Designing a minibinder against the ribonuclease P protein

A phenylalanine on one of the target's helices lies amid leucine and isoleucine side chains, with lysines around the edges of the site. The target is the protein component of ribonuclease P from Fastidiosibacteraceae, and the binder has 64 residues and two helices.

Target: MLRNTLAKENILRGNEISAAFDHIFHKIYTPHFSFLIAEKSDEIPAVGVIIAKKKVKSAVKRNLCRRLIKESFRRHKHLFVGKAVVAIATKSAKSAQKGELWQSLEQFISASEVL

Starting binder: EEEEEKEEEKREFYRKIMRFVKEEFKEVLKQAGSLSPEEVIEAFMQIIEFFEDLADAIDELFDD

Here is the predicted structure of the unmutated complex.
């Protein structure tokens, strides 16, 4: 039975994020997050999250951002078969409420549906 | 040895980021004739902010 869960294989590590930069073909900008989408050599969808401490100093806020990004990706993994998504928090994320962060993720998903 | 390998991986990632940034600037310049000056500046600033975010986070990306 297939489940919408995030396994270890669905999370990009640092070297995998680095490798993804060679294959970026699409970029989606939203108010609180930027998304770079790269082709992968396998079919396994994966997401990596980058949050600079200098831009989002609160560990609680950084963890919230990571959790929301991963949840959005988890719910929509089917859109990203064969793709690596690198999500980067912008500086405005530090003062955004959960609902505002989620609105940026909804924009990301809508833009991804037309790929 | 292992620290040197990790540092070289970080440098290689930095070089990839720099190359990505250069290509993004080139893309903005290709479209500059169809953009207002304000749109060009905003696009450049967005690229710079993206670069700063990645550079600030680079140690965390390789320190599991």
């Amino acid at each position: 039975m297939l489940r919408n869960t995030l396994a270890k294989e669905n999370i990009l590590r640092g070297n995998e994020i680095s490798a993804a930069f060679d294959h970026i073909f699409h970029k989606i900008y939203t108010p609180h997050f930027s998304f770079l989408i790269a082709e992968k050599s396998d079919e396994i969808p994966a997401v990596g999250v980058i949050i600079a401490k200098k831009k989002v100093k609160s560990a609680v806020k950084r963890n919230l951002c990571r959790r929301l990004i991963k949840e959005s990706f988890r719910r929509h993994k089917h859109l990203f078969v064969g793709k690596a998504v690198v999500a980067i928090a912008t500086k405005s994320a530090k003062s955004a409420q959960k609902g505002e962060l989620w609105q940026s993720l909804e924009q990301f998903i809508s833009a991804s549906e037309v790929l | 040895e292992e620290e040197e390998e990790k540092e070289e991986e970080k440098r290689e990632f930095y070089r990839k980021i720099m190359r990505f940034v250069k290509e993004e600037f080139k893309e903005v310049l290709k479209q500059a004739g169809s953009l207002s000056p304000e749109e060009v500046i905003e696009a450049f600033m967005q690229i710079i902010e993206f670069f700063e975010d990645l550079a600030d986070a680079i140690d965390e990306l390789f320190d599991d």

All structures and binding effects here are model predictions, so experiments might show something different. Each mutant is built on and compared with the best design so far, called the template.

Q: What happens on changing glutamine 46 to arginine, in the binder's second helix?

A: Predicted affinity holds steady. Gln46 only grazes the target's Tyr29, while the longer arginine rests against it. Small contacts come and go elsewhere, and the starting design remains the template.

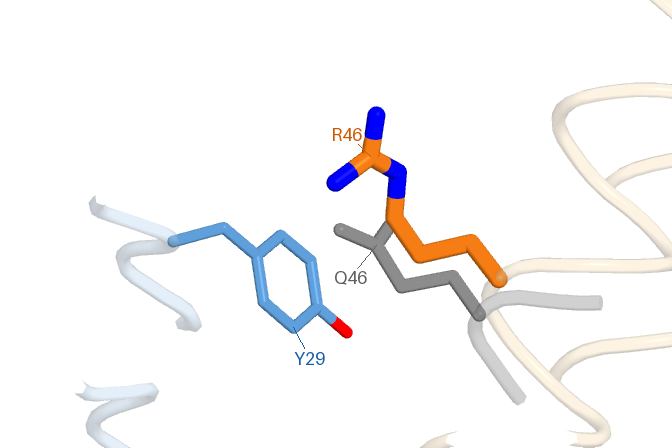
Glutamine 46 to arginine beside Tyr29, with the old side chain gray, the new one orange and target residues blue. These views use one predicted model apiece and draw its polar contacts as dashes; a bond that most other predictions lack is treated as absent in the text.

Q: What about leucine 54 to tryptophan, aspartate 56 to alanine and leucine 61 to asparagine, all in the second helix?

A: Predicted affinity falls, and the mutant has no reliable placement. In the template, Leu54 touches the target's Phe21 and Ile50, Leu61 also meets that isoleucine, and Asp56 pairs with the target's Lys54. Added bulk or polarity on this greasy surface could be responsible.

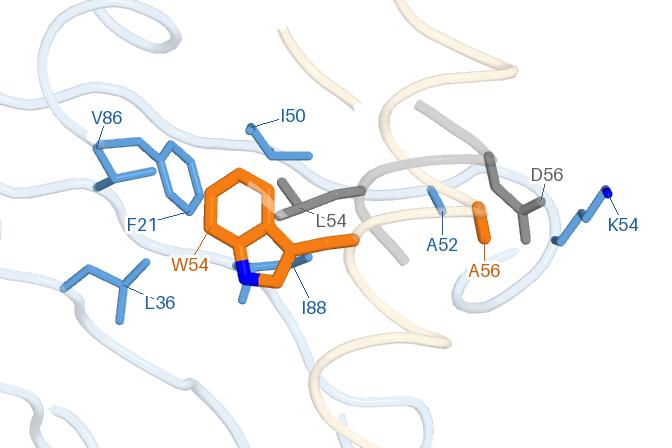
Leucine 54 to tryptophan and aspartate 56 to alanine, near the target's Phe21, Ile50 and Lys54.

Q: How does glutamate 60 to aspartate, late in the second helix, fare?

A: There is no real change in predicted affinity. Glu60 skims the target's Ile51, Lys53 and Arg66. The shorter aspartate settles against the target's Ala52 and Lys53 and hydrogen bonds to the lysine's backbone, without evident benefit.

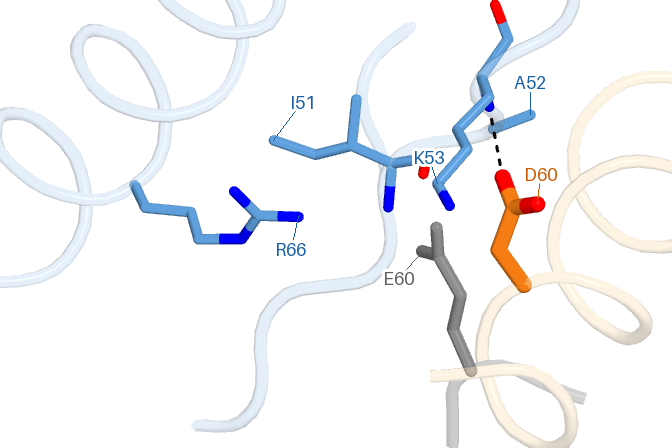
Glutamate 60 to aspartate, with the target's Ile51, Ala52, Lys53 and Arg66.

Q: Suppose we change phenylalanine 13 to histidine and arginine 19 to valine in the first helix, plus phenylalanine 50 to tyrosine in the second?

A: Predicted affinity falls, leaving no trustworthy pose. The template's Phe13 covers the target's Ser18 and Phe21, its Phe50 meets Phe21, Leu36 and Ile88, and its Arg19 only brushes Asp22. Both replacement rings are more polar, which may suit this oily patch poorly.

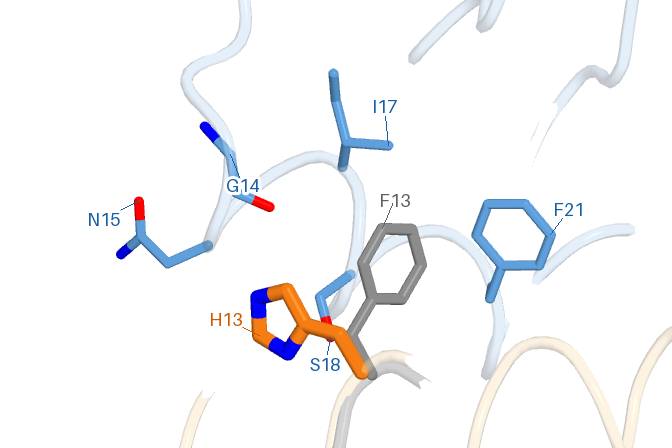
Phenylalanine 13 to histidine, overlaid on the template's pose near the target's Ser18 and Phe21.

Q: Does glutamate 9 to glutamine, early in the first helix, matter?

A: Predicted affinity stays level. Neither side chain keeps a steady hold on the target, so removing the charge plausibly costs little.

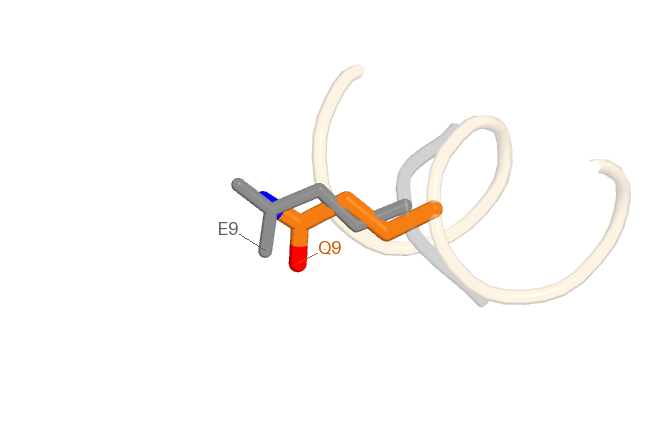
Glutamate 9 to glutamine, with no target residue near enough to draw.

Q: What comes of combining glutamate 9 to glutamine, glutamine 46 to arginine and, midway along the second helix, aspartate 53 to isoleucine?

A: Predicted affinity rises sharply, and this mutant becomes the template. Asp53 formed a salt bridge with the target's Lys55. Isoleucine lies against that lysine and Thr90, perhaps burying their carbon-rich parts. The binder's Asp56 now pairs with Lys55, and its Glu49 hydrogen bonds to the backbone of Lys91.

Gln9 only grazes the target's Asn15, and Arg46 has no steady partner. Each was neutral alone, which points to Ile53, although the three may act together.

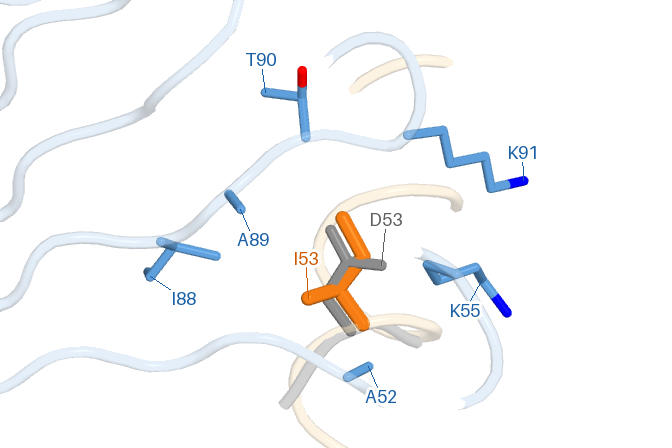
Aspartate 53 to isoleucine, near the target's Lys55, Thr90 and Lys91.

Q: What follows from lysine 16 to arginine in the first helix, with glutamate 49 to tryptophan and isoleucine 53 to phenylalanine in the second?

A: A steep fall in predicted affinity, with no dependable pose. The template's Lys16 pairs with the target's Asp22 and bonds to the backbone of Ser18, while Glu49 and Ile53 engage Lys91, Lys55 and Thr90. Arginine keeps the charge, so crowding by the new rings is one possible explanation.

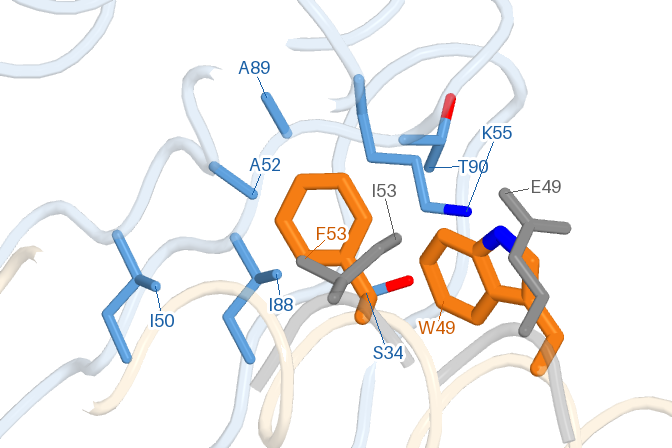
Isoleucine 53 to phenylalanine and glutamate 49 to tryptophan, near the target's Lys55, Ile88 and Thr90.

Q: How about phenylalanine 13 to arginine, arginine 19 to methionine and leucine 54 to alanine?

A: Predicted affinity falls a long way, and the binder's position becomes uncertain. Its Phe13 and Leu54 both touched the target's Phe21, whereas Arg19 hardly reached Asp22. Replacing one hydrophobic contact with a charge and trimming the other to a methyl group probably leaves that ring poorly covered.

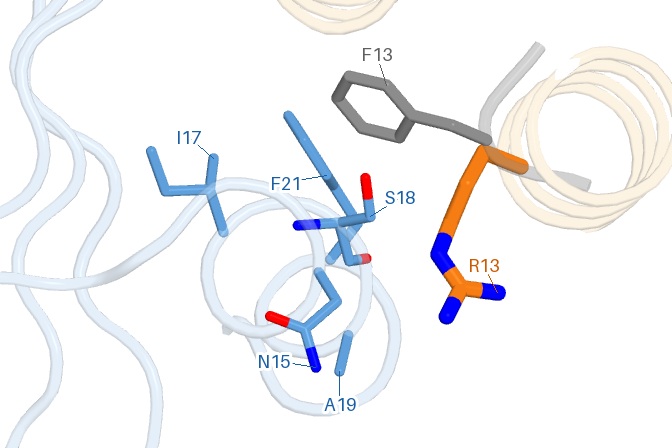
Phenylalanine 13 to arginine, beside the target's Ser18 and Phe21.

Q: What do phenylalanine 20 to tryptophan, in the first helix, glutamate 49 to tyrosine and aspartate 56 to asparagine do?

A: Predicted affinity falls. Trp20 keeps the target's Phe21, Ile24 and Leu36 but loses Lys27. Tyr49 retains the backbone bond to the target's Lys91, and Asn56 trades salt bridges to Lys54 and Lys55 for a hydrogen bond to Lys54. The binder's Phe50 also leaves Leu36 and Ile88, hinting that larger rings disturb the fit.

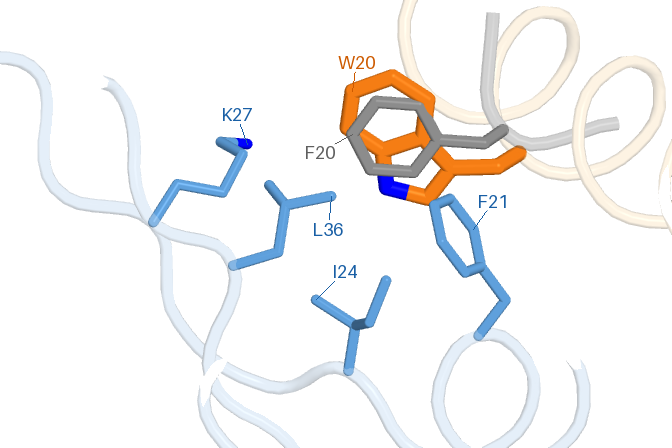
Phenylalanine 20 to tryptophan, among the target's Phe21, Ile24, Lys27 and Leu36.

Q: And phenylalanine 20 to histidine, leucine 54 to glutamine and, near the binder's end, phenylalanine 62 to leucine?

A: The fall in predicted affinity is large, and no convincing pose emerges. The binder's Phe20 and Leu54 sat on the hydrophobic patch around the target's Phe21, and Phe62 lay against Gly14 and Asn15. Polar groups are costly to bury, making His20 and Gln54 reasonable suspects.

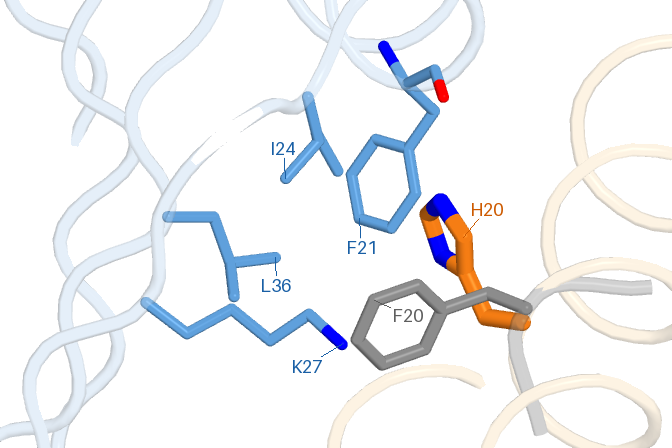
Phenylalanine 20 to histidine, overlaid on the template's pose by the target's Phe21, Ile24 and Leu36.

Q: What results from phenylalanine 20 to tyrosine, leucine 54 to valine and aspartate 56 to alanine?

A: Predicted affinity is about the same. Tyr20 still meets the target's Phe21, Ile24 and Leu36. Val54 keeps the target's Ile50 but loses Phe21 and Ile88, while the binder's Phe50 gains Phe21, possibly compensating. Ala56 gives up its salt bridges, suggesting they are dispensable. The template stays.

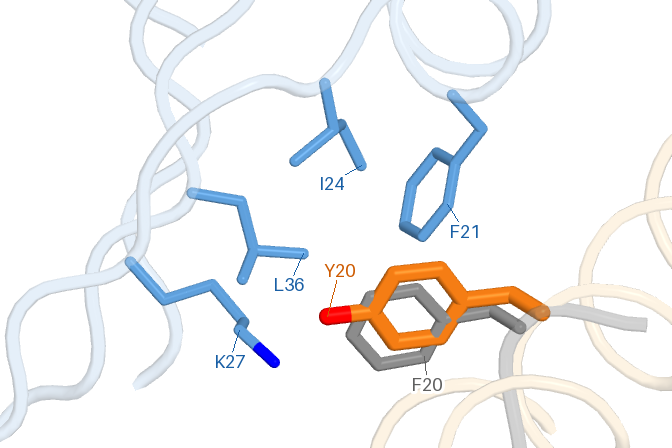
Phenylalanine 20 to tyrosine, with the target's Phe21, Ile24, Lys27 and Leu36.

Q: What does aspartate 56 to glutamate do alone?

A: It leaves predicted affinity essentially unchanged. The longer acid still leans on the target's Lys54 but pairs its charge only with Lys55. These flexible lysines seem to accommodate either length.

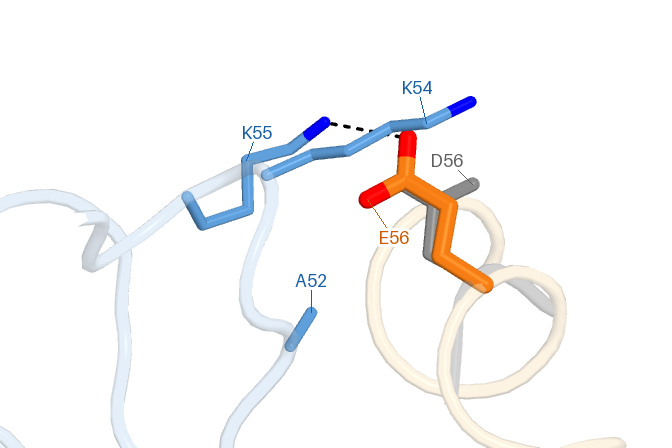
Aspartate 56 to glutamate, near the target's Ala52, Lys54 and Lys55.

Q: What about phenylalanine 20 to leucine?

A: Predicted affinity hardly moves. Leucine holds the target's Phe21 and Ile24 while letting go of Lys27 and Leu36. An aromatic ring appears optional here.

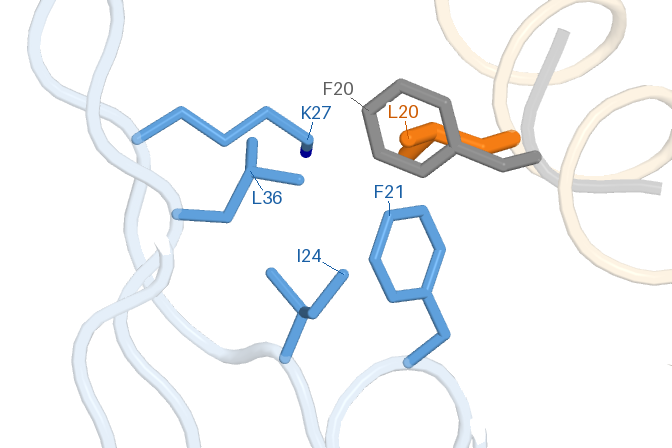
Phenylalanine 20 to leucine, facing the target's Phe21, Ile24, Lys27 and Leu36.

Q: How do glutamate 24 to tryptophan, in the first helix, phenylalanine 50 to tryptophan and phenylalanine 62 to leucine fare?

A: Predicted affinity falls heavily. Trp24 touches the target's Lys27 but cannot keep glutamate's salt bridge. Trp50 gains the target's Tyr29 and loses Ile88, and Leu62 slips off Gly14 and Asn15. The binder's Glu49 also loses its backbone bond to Lys91. Any of these losses could contribute.

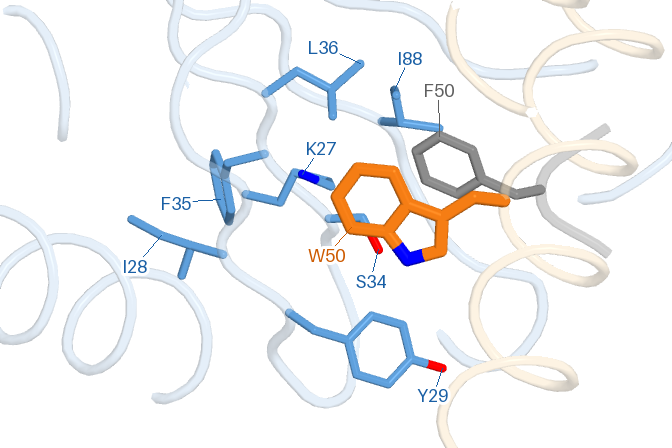
Phenylalanine 50 to tryptophan, near the target's Tyr29, Ser34, Leu36 and Ile88.

Q: What is the effect of aspartate 56 to methionine?

A: Predicted affinity neither rises nor falls appreciably. Methionine lies along the target's Lys54 and Lys55 in place of the salt bridges, so this position does not seem to need a charge.

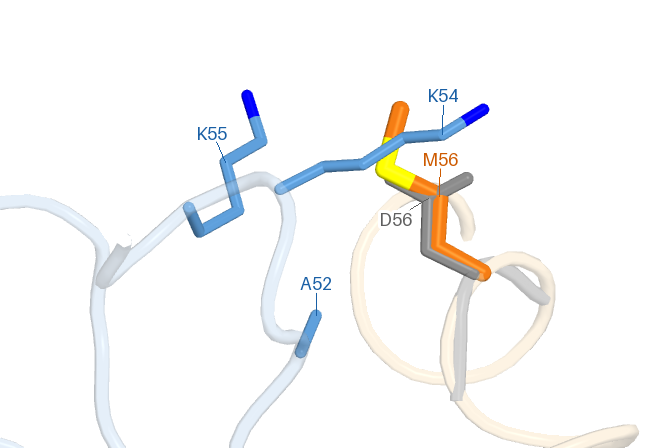
Aspartate 56 to methionine, beside the target's Lys54 and Lys55.

Q: Suppose we change glutamate 49 to phenylalanine, leucine 54 to glutamine and glutamate 60 to serine?

A: Predicted affinity falls steeply. Phe49 leaves the target's Lys91 for a backbone hydrogen bond to Lys55. Gln54 abandons the target's Phe21, Ile50 and Ile88 for Lys54, and Ser60 loses the target's Lys53. The binder's Ile53 also parts from Lys55 and Thr90. The helix appears to shift, perhaps because glutamine suits the hydrophobic patch poorly.

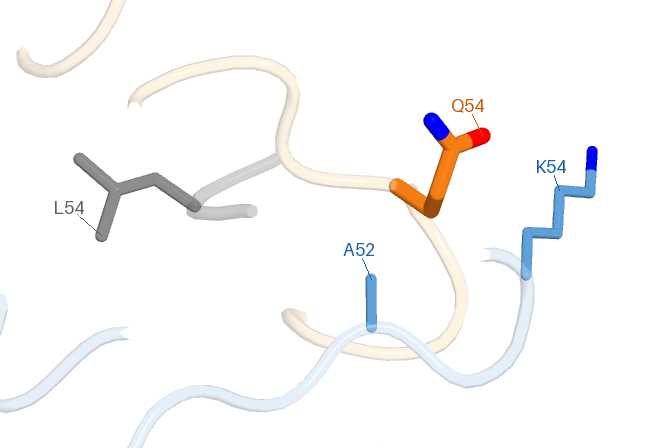
Leucine 54 to glutamine, with the template overlaid on the mutant's pose near the target's Ala52 and Lys54.

Q: What does phenylalanine 50 to leucine do?

A: Predicted affinity rises, and this mutant becomes the template. Phe50 touched the target's Ser34, Leu36 and Ile88, whereas leucine meets Tyr29 and Ile88. The binder's Arg46 now reaches Tyr29, and its Ile53 reaches Ile88. A smaller hydrophobic side chain may let the helix seat better against the target's strands.

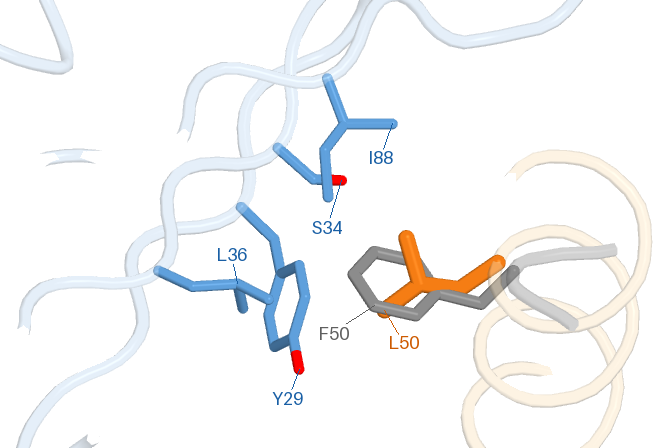
Phenylalanine 50 to leucine, among the target's Tyr29, Ser34, Leu36 and Ile88.

That mutant is the best design overall, with a confidently modelled interface and predicted affinity far above the start. It carries glutamate 9 to glutamine, glutamine 46 to arginine, phenylalanine 50 to leucine and aspartate 53 to isoleucine.

Final binder: EEEEEKEEQKREFYRKIMRFVKEEFKEVLKQAGSLSPEEVIEAFMRIIELFEILADAIDELFDD

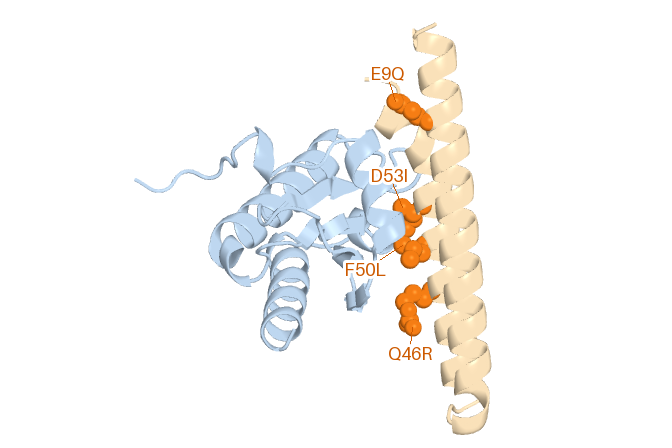
The final complex, with the target pale blue, the binder pale orange and side chains that differ from the start as orange spheres.

The predictions favor hydrophobic cover for the target's Phe21, Leu36, Ile50 and Ile88, supplied by the binder's Phe13, Phe20, Leu50, Leu54 and Leu61, with Phe62 resting on the target's Gly14 and Asn15. Moderate size seems enough: leucine beats phenylalanine at binder position 50 and matches it at 20. Position 53 appears to prefer isoleucine to an acid, even beside the target's Lys55.

Around the rim, the favored design pairs its Lys16 and Arg19 with the target's Asp22, its Glu24 with Lys27, and its Glu49 and Glu52 with Lys91. Binder position 56 accepts acidic or nonpolar side chains.

The predictions discourage histidine, arginine or glutamine in place of the binder's central hydrophobic residues, alanine at 54, and bulky rings at 49 or tryptophan along the interface. These warnings all come from combined mutations, so the blame for any single one remains uncertain.